The target is a transcription regulator PadR N-terminal domain-containing protein: MSINKYFRHTPAFILLFLAQKPAYGALLFKRLDEEMPFNLIDTPALYRALNSLEKEGAIEAYWDTSEPGPAKKWYQITQKGMEKLSVLKQDIEKRKKDLDFFLETYGELQIWN

The starting antibody Fv, numbered sequentially along each chain: VH: QITLKESGPTLVKPTQTLTLTCTFSGFSLSTSGVGVSWIRQPPGKALEWLASIWLYNITRNNPSLKSRLTVTKDTSKNQVVLTMTNMDPVDTATYYCARTGEGPHEAGAFAIWGQGTLVTVSS VL: DIQMTQSPSSLSTSVGDRVTITCRASQDIDDELAWYQQKPGKAPKLLIYAASRLHSGVASRFSGSGSGTDFTFTISSLQPEDVATYFCQQGFSTKYTFGQGTKLEIK

In silico complex, binder last:
Amino acid sequence: MSINKYFRHTPAFILLFLAQKPAYGALLFKRLDEEMPFNLIDTPALYRALNSLEKEGAIEAYWDTSEPGPAKKWYQITQKGMEKLSVLKQDIEKRKKDLDFFLETYGELQIWN
Amino acid sequence: QITLKESGPTLVKPTQTLTLTCTFSGFSLSTSGVGVSWIRQPPGKALEWLASIWLYNITRNNPSLKSRLTVTKDTSKNQVVLTMTNMDPVDTATYYCARTGEGPHEAGAFAIWGQGTLVTVSS
Amino acid sequence: DIQMTQSPSSLSTSVGDRVTITCRASQDIDDELAWYQQKPGKAPKLLIYAASRLHSGVASRFSGSGSGTDFTFTISSLQPEDVATYFCQQGFSTKYTFGQGTKLEIK
């Protein structure tokens, strides 16, 4: 049975960007896509993670009606979100160590081609 | 009324460490998206962003100067402090602290500026 | 890093004239662009944010437009007190970057 391991760090990147400033979903997606070197987060994954983070209180939403047209749903990080971001950073550090081990080991091997 | 004021030495010798203080009043760093930044301007040249600090002690440094910069805050004194190591004559500039506007659309713009302080780096 | 290219570098024109300054971003920055006025010896003053929104207390002769990579700043009718250097700045990334400025003078 295959396990679909979609990009597990989506919540971490959402919180990292919202910790810098608020965003509505489409704006957040644009920031992620423009600033991440190899963004694997697609629109459905982004909105699923936003919904989950809002339900657990890591982010909160408010409506902006300051401009013409439909109101935009803006998100901002909460104190609980900052605590979660810290935990997610620690997990990312562990994943980075494993990836560094892989690249170092690969570089030490003489793999014929 | 919201105000920012830079203070610190105006003359620094090469290799010394610069410490500048931004003292602010009329607000706190309690709103998401509101941050205080250090921005410098060499005489006759463009503005250059140095570092920022936001809510929850989140900081970001300009990558080109990254190892030279430290930004901290002291909430009891309403102060943000910039430390910049290994000063060089090319770092001669007016140093500003500035704050972003409040609100989702203003968080990327510097609505409030200090008057600036000229720092000269020479032997 | 997001590079902001501003033109012209300087401009000399007459009171009452329409002034246009442009700013180009090296990547899509949505509408997250600001315009500043800076007079000699003074800190920058915010005029326009979010590409087209007039900052509180700023005269209505100042305006901005654009999105994506190409932005325009306009003074509809130049006044003597508008002699200054004007800068654009992107706020899309919190690694903020500024244009090199346009020095505006009166003939």

Every structure and every effect on binding described here is computed, not measured.

The first step pairs light-chain Glu32→Met with light-chain Gly91→Asn. Glu32 forms salt bridges with the target's Lys21 and Arg31 and rests against its Leu27, while the Gly91 backbone hydrogen-bonds to that same lysine. The predicted change in binding is a large decrease. The variant has no reliable placement on the target, so there are no new contacts to inspect, and either swap could be responsible. The starting design remains the parent sequence, which only an improvement replaces.

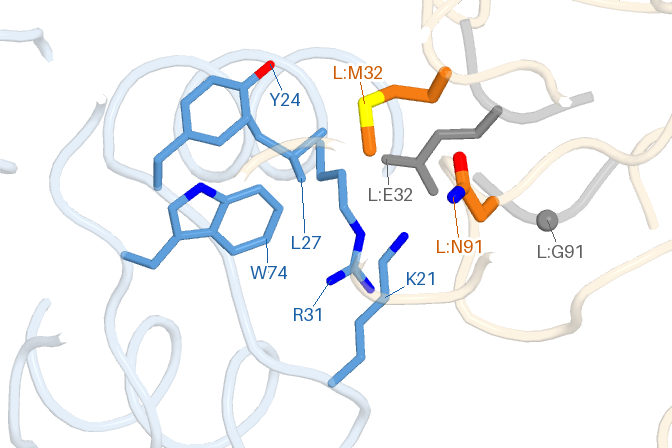
Light-chain Glu32→Met and Gly91→Asn, with old side chains in gray, new ones in orange, and target residues including Lys21, Leu27 and Arg31 in blue. Only one of the repeated predictions is pictured each time, with dashes for its possible hydrogen bonds; the discussion ignores those that don't recur across predictions.

Next come heavy-chain Arg60→Thr and His105→Pro. Arg60 hydrogen-bonds to target Gln20, and His105 hydrogen-bonds to target Asp64 while touching Glu67. This binder is predicted to bind more weakly than the parent sequence. Thr60 still touches Gln20, and Pro105 lies against target Tyr62, Asp64 and Trp74, but neither keeps its hydrogen bond. Light-chain polar links to target Arg31 and Glu35 also disappear, and the new packing probably fails to cover these losses.

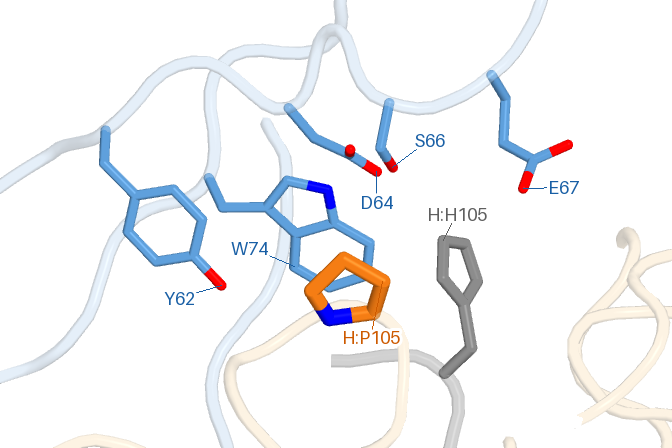
Heavy-chain His105→Pro beside target Tyr62, Asp64, Glu67 and Trp74.

The third step combines heavy-chain Tyr56→Leu with light-chain Ser93→Thr. Tyr56 lies across target Thr78, Gln79 and Met82, hydrogen-bonding to the Gln79 backbone, and Ser93 hydrogen-bonds to target Glu35. Computed against the parent sequence, the outcome is positive for binding, and both swaps carry forward.

Leu56 settles on Met82 and Leu85, a hydrophobic patch on a target helix, and Thr93 rests against Glu35. The heavy chain shifts nearby: Gly33 gains a backbone hydrogen bond with target Ala19, Trp54 meets target Gln20, and Leu55 reaches Met82, while Ser32 and Ile58 give up earlier contacts. A compact aliphatic side chain may suit this patch better than a ring, though the two swaps cannot be credited separately.

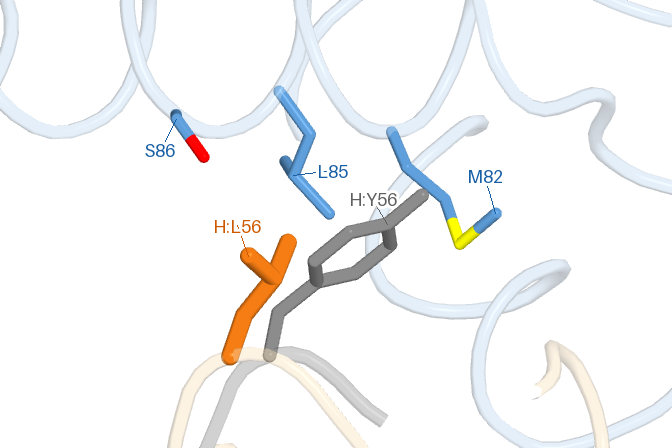
Heavy-chain Tyr56→Leu near target Met82, Leu85 and Ser86, with the old binder laid onto the new pose.

On this new parent sequence, the swaps are light-chain Glu32→Lys and Phe92→Lys. Glu32 still pairs with target Lys21 and Arg31. Phe92 nestles among target Leu27, Lys30, Arg31 and Glu34, and its backbone hydrogen-bonds to Arg31. In this variant, predicted recognition of the target is far poorer, and no dependable pose emerges. Adding positive charges beside a basic surface is a plausible cause, as is losing the ring.

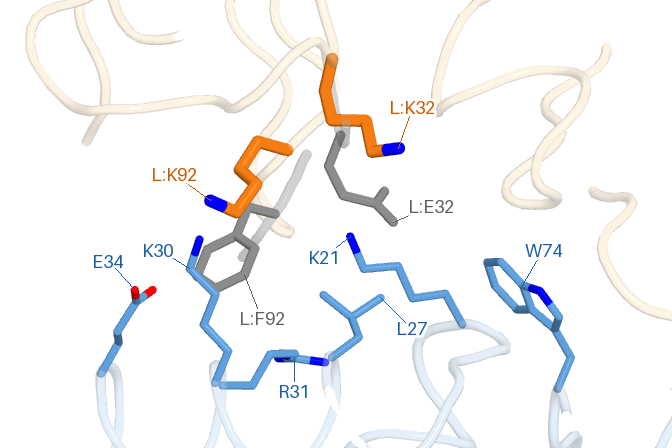
Light-chain Glu32→Lys and Phe92→Lys among target Lys21, Leu27, Lys30, Arg31 and Glu34.

Heavy-chain Arg60→Leu then comes with light-chain Glu32→Asn. In the current parent sequence, Arg60 forms a salt bridge with target Glu35, and Glu32 has its bridges to target Lys21 and Arg31. The modelled result is a large drop in binding. With no trustworthy complex, the cause stays open: both swaps remove a charge, and both shorten a side chain.

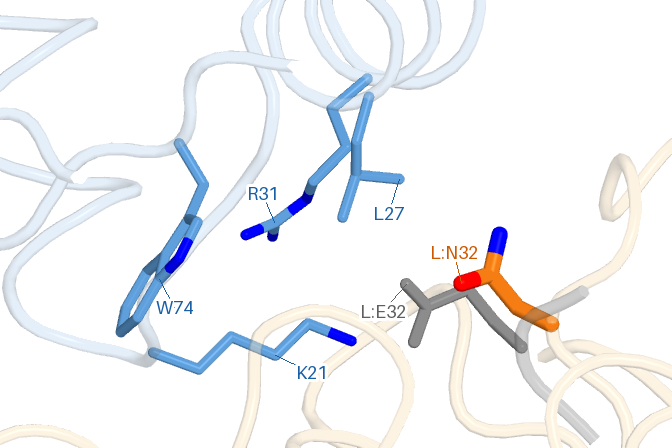
Light-chain Glu32→Asn with target Lys21, Leu27, Arg31 and Trp74.

The next step joins heavy-chain Ser32→Phe to light-chain Glu32→Asp. The serine only grazes target Ala19, Ile77 and Met82, while the glutamate reaches both target Lys21 and Arg31. This binder is expected to bind about as strongly as the parent sequence, so neither swap is kept. The phenylalanine spreads over target Ile77, Thr78, Gln79 and Met82, and the shorter aspartate bridges only to Lys21. Heavy-chain Leu56 also leaves target Leu85, so gains and losses may cancel.

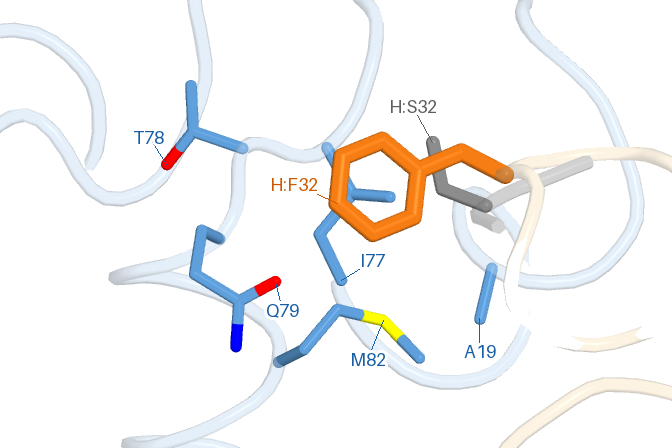
Heavy-chain Ser32→Phe beside target Ile77, Thr78, Gln79 and Met82.

Light-chain Glu32→Tyr is tried alone, again replacing the partner of target Lys21 and Arg31. The computed outcome is strongly negative for binding. The variant finds no convincing position on the target, and here a single swap is responsible. One reading is that a bulky, rigid ring does not fit where the flexible glutamate sits.

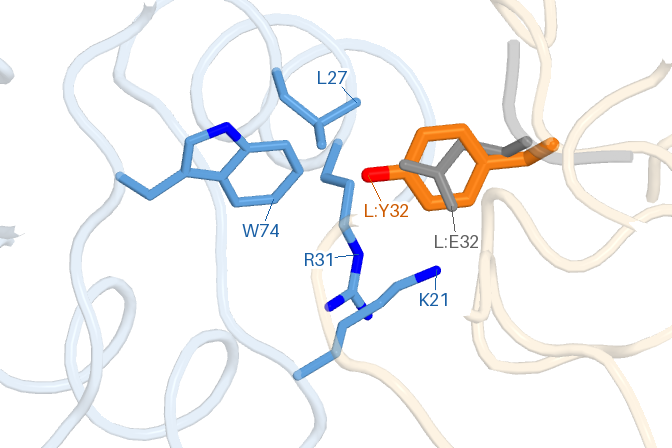
Light-chain Glu32→Tyr with target Lys21, Leu27, Arg31 and Trp74.

Heavy-chain Ala107→Glu and light-chain Phe92→Gln follow. Ala107 touches target Lys21, and Phe92 covers the target helix between Leu27 and Glu34. Modelled recognition is far poorer in this variant than in the parent sequence, and its pose is uncertain. Glutamine may be a poor substitute for the ring's broad nonpolar face, or glutamate may crowd the alanine's site despite the lysine nearby.

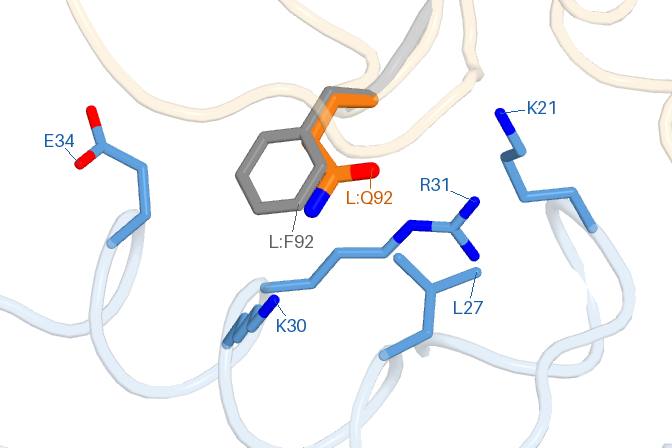
Light-chain Phe92→Gln near target Leu27, Lys30, Arg31 and Glu34, with the variant laid onto the earlier design's pose.

Now heavy-chain His105→Pro appears on its own, replacing a residue that hydrogen-bonds to target Asp64. Predicted binding shows essentially no change. Pro105 leans on target Trp74, and light-chain Asp31 gains a salt bridge with target Lys72, while heavy-chain Gly33 loses its bond to target Ala19. Proline often packs well against aromatic rings, which may help even out the exchange. The histidine stays.

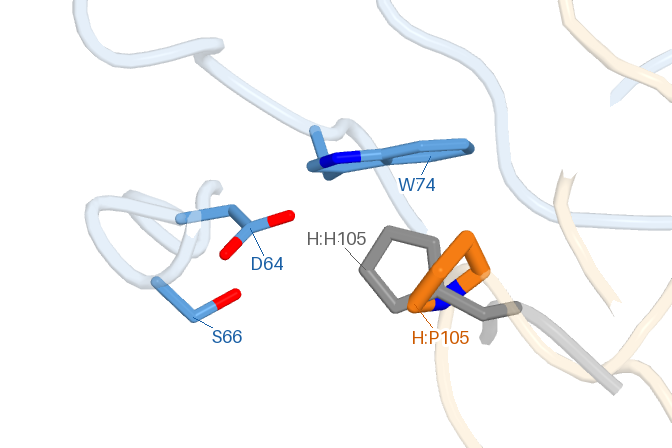
Heavy-chain His105→Pro beside target Asp64, Ser66 and Trp74.

Heavy-chain Arg60→Lys changes the residue that pairs with target Glu35. This binder is predicted to bind about as well as the parent sequence. Lys60 keeps the salt bridge, although it also sits near the like charge of target Arg31. Either long, basic side chain seems able to do the job, and the arginine is retained.

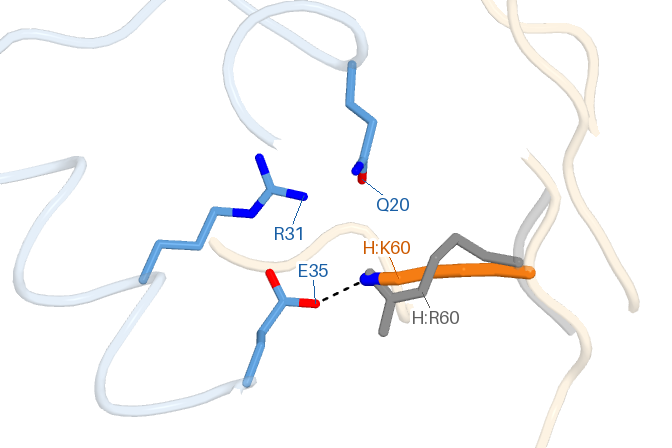
Heavy-chain Arg60→Lys with target Gln20, Arg31 and Glu35.

The next pair is heavy-chain Leu56→Ser and light-chain Phe92→Glu. Leu56 rests on target Met82 and Leu85, and Phe92 on target Leu27, Lys30, Arg31 and Glu34. Against the parent sequence, the computed outcome is sharply negative for binding, with no credible pose. Each swap replaces a hydrophobic contact with a polar group, which probably costs packing, but their shares of the loss are unknown.

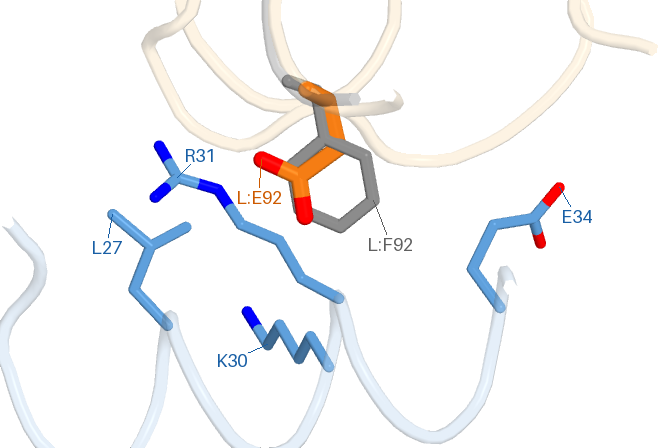
Light-chain Phe92→Glu near target Leu27, Lys30, Arg31 and Glu34, with the variant laid onto the earlier design's pose.

Heavy-chain Leu56→Trp puts a larger side chain at the position touching target Met82 and Leu85. In this variant, predicted recognition is poorer than in the parent sequence. Trp56 lies on target Gln79 and Met82, much as the original tyrosine does. The contacts that heavy-chain Gly33, Trp54 and Leu55 gain in the third step vanish too. This suggests that hydrophobicity is not enough, and that leucine's shape lets its neighbours settle.

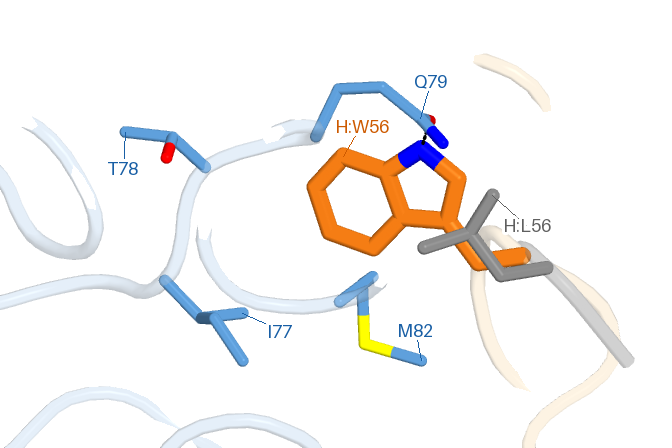
Heavy-chain Leu56→Trp near target Ile77, Thr78, Gln79 and Met82, with the old binder laid onto the new pose.

Heavy-chain Gly33→Asn is then combined with heavy-chain His105→Pro. Gly33 bonds backbone to backbone with target Ala19, and His105 hydrogen-bonds to target Asp64. The predicted change in binding is a decrease. Asn33 merely brushes target Gln76 and Ile77, and Pro105 hardly reaches target Trp74. Since the proline alone is neutral in this parent sequence, the loss likely comes from the asparagine or from the combination.

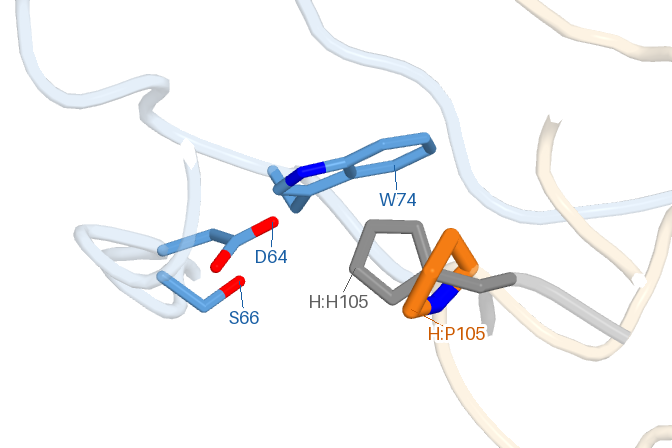
Heavy-chain His105→Pro with target Asp64, Ser66 and Trp74.

Heavy-chain Leu56→Tyr restores a starting residue, alongside light-chain Phe92→Asp. The leucine contacts target Met82 and Leu85, and the phenylalanine lies along the target helix bearing Leu27 and Arg31. This binder is expected to bind far more weakly than the parent sequence, and it cannot be placed with confidence. Tyr56 supports a defined interface in the starting design, so suspicion falls mainly on trading the ring for a short acid.

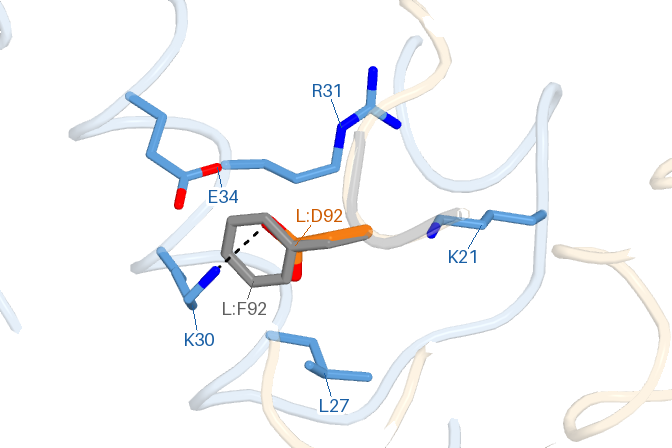
Light-chain Phe92→Asp among target Lys21, Leu27, Lys30, Arg31 and Glu34.

Another step takes heavy-chain Gly33→Arg and Arg60→Lys together. The old residues supply the backbone bond to target Ala19 and the salt bridge to target Glu35, respectively. The computed outcome is roughly flat for binding, and the parent sequence stands. Lys60 preserves the bridge, and Arg33 hydrogen-bonds to the backbone of target Ile77, perhaps making up for the lost Ala19 bond.

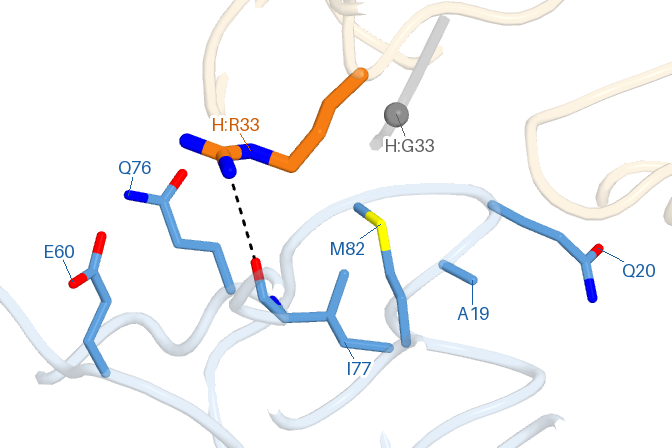
Heavy-chain Gly33→Arg near target Ala19, Gln76, Ile77 and Met82.

Heavy-chain Ile58→Asn replaces a side chain that sits against target Leu16 and Gln20. In this variant, modelled recognition of the target is far poorer. Asn58 hydrogen-bonds to the backbone of target Ala19, but heavy-chain Gly33 loses its own bond there, and light-chain Glu32 and Phe92 lose their polar links to target Arg31. The new hydrogen bond apparently cannot replace isoleucine's nonpolar packing.

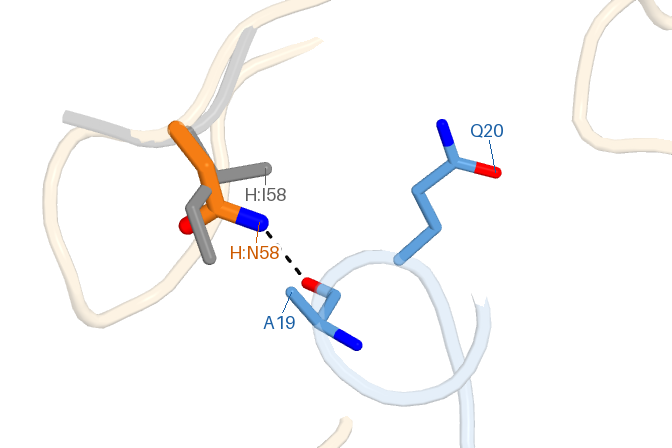
Heavy-chain Ile58→Asn beside target Ala19 and Gln20, with the old binder laid onto the new pose.

Light-chain Glu32→Gln turns the acid bridging target Lys21 and Arg31 into an amide of similar size. The predicted change in binding is an increase, and the swap is kept. Gln32 forms no salt bridges and instead rests on target Leu27, as light-chain Asp30 now does. The backbone hydrogen bond of light-chain Phe92 moves from Arg31 to Lys21. The charge is evidently dispensable, perhaps because a neutral amide has the same reach and is less costly to bury.

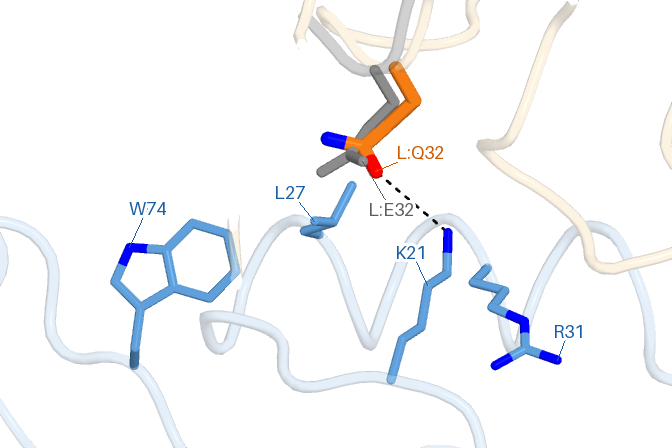
Light-chain Glu32→Gln with target Lys21, Leu27, Arg31 and Trp74.

The best design overall carries heavy-chain Tyr56→Leu with light-chain Ser93→Thr and Glu32→Gln. It is predicted to bind far better than the start, with a confidently modelled interface.

Its sequence: VH: QITLKESGPTLVKPTQTLTLTCTFSGFSLSTSGVGVSWIRQPPGKALEWLASIWLLNITRNNPSLKSRLTVTKDTSKNQVVLTMTNMDPVDTATYYCARTGEGPHEAGAFAIWGQGTLVTVSS VL: DIQMTQSPSSLSTSVGDRVTITCRASQDIDDQLAWYQQKPGKAPKLLIYAASRLHSGVASRFSGSGSGTDFTFTISSLQPEDVATYFCQQGFTTKYTFGQGTKLEIK

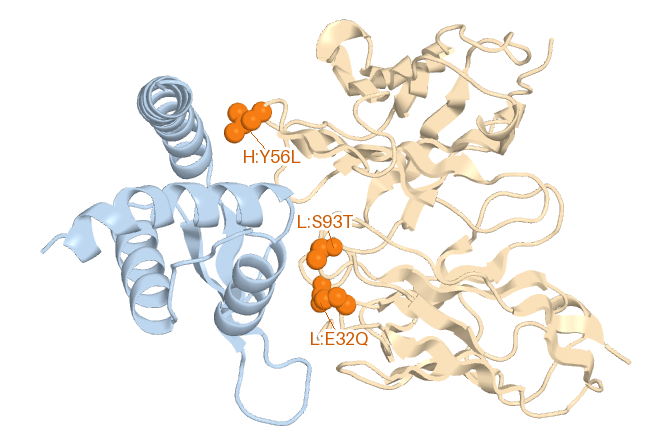
The whole final complex, with the target in pale blue, the binder in pale orange, and the side chains that differ from the start as orange spheres.

For this target, the predictions favor well-fitted nonpolar contacts on its helices. On the heavy chain, that means leucine at 56 against target Met82 and Leu85, supported by the binder's Leu55, and isoleucine at 58 against target Leu16. A large ring at 56 or asparagine at 58 is best avoided.

On the light chain, they favor glutamine at 32 beside target Leu27, with glutamate workable and tyrosine strongly disfavored. They also favor keeping Phe92 against target Leu27, Lys30, Arg31 and Glu34. Every polar or charged replacement there fares much worse, although each comes with a second swap. Thr93, against target Glu35, belongs to the best design but is never tested alone.

Other heavy-chain sites allow more freedom. Position 60 takes arginine or lysine opposite target Glu35, position 105 takes histidine or proline near target Trp74, and position 33 appears to accept glycine or arginine more readily than asparagine. Throughout, a side chain's size and fit seem a better guide to predicted binding than the promise of an extra salt bridge or hydrogen bond.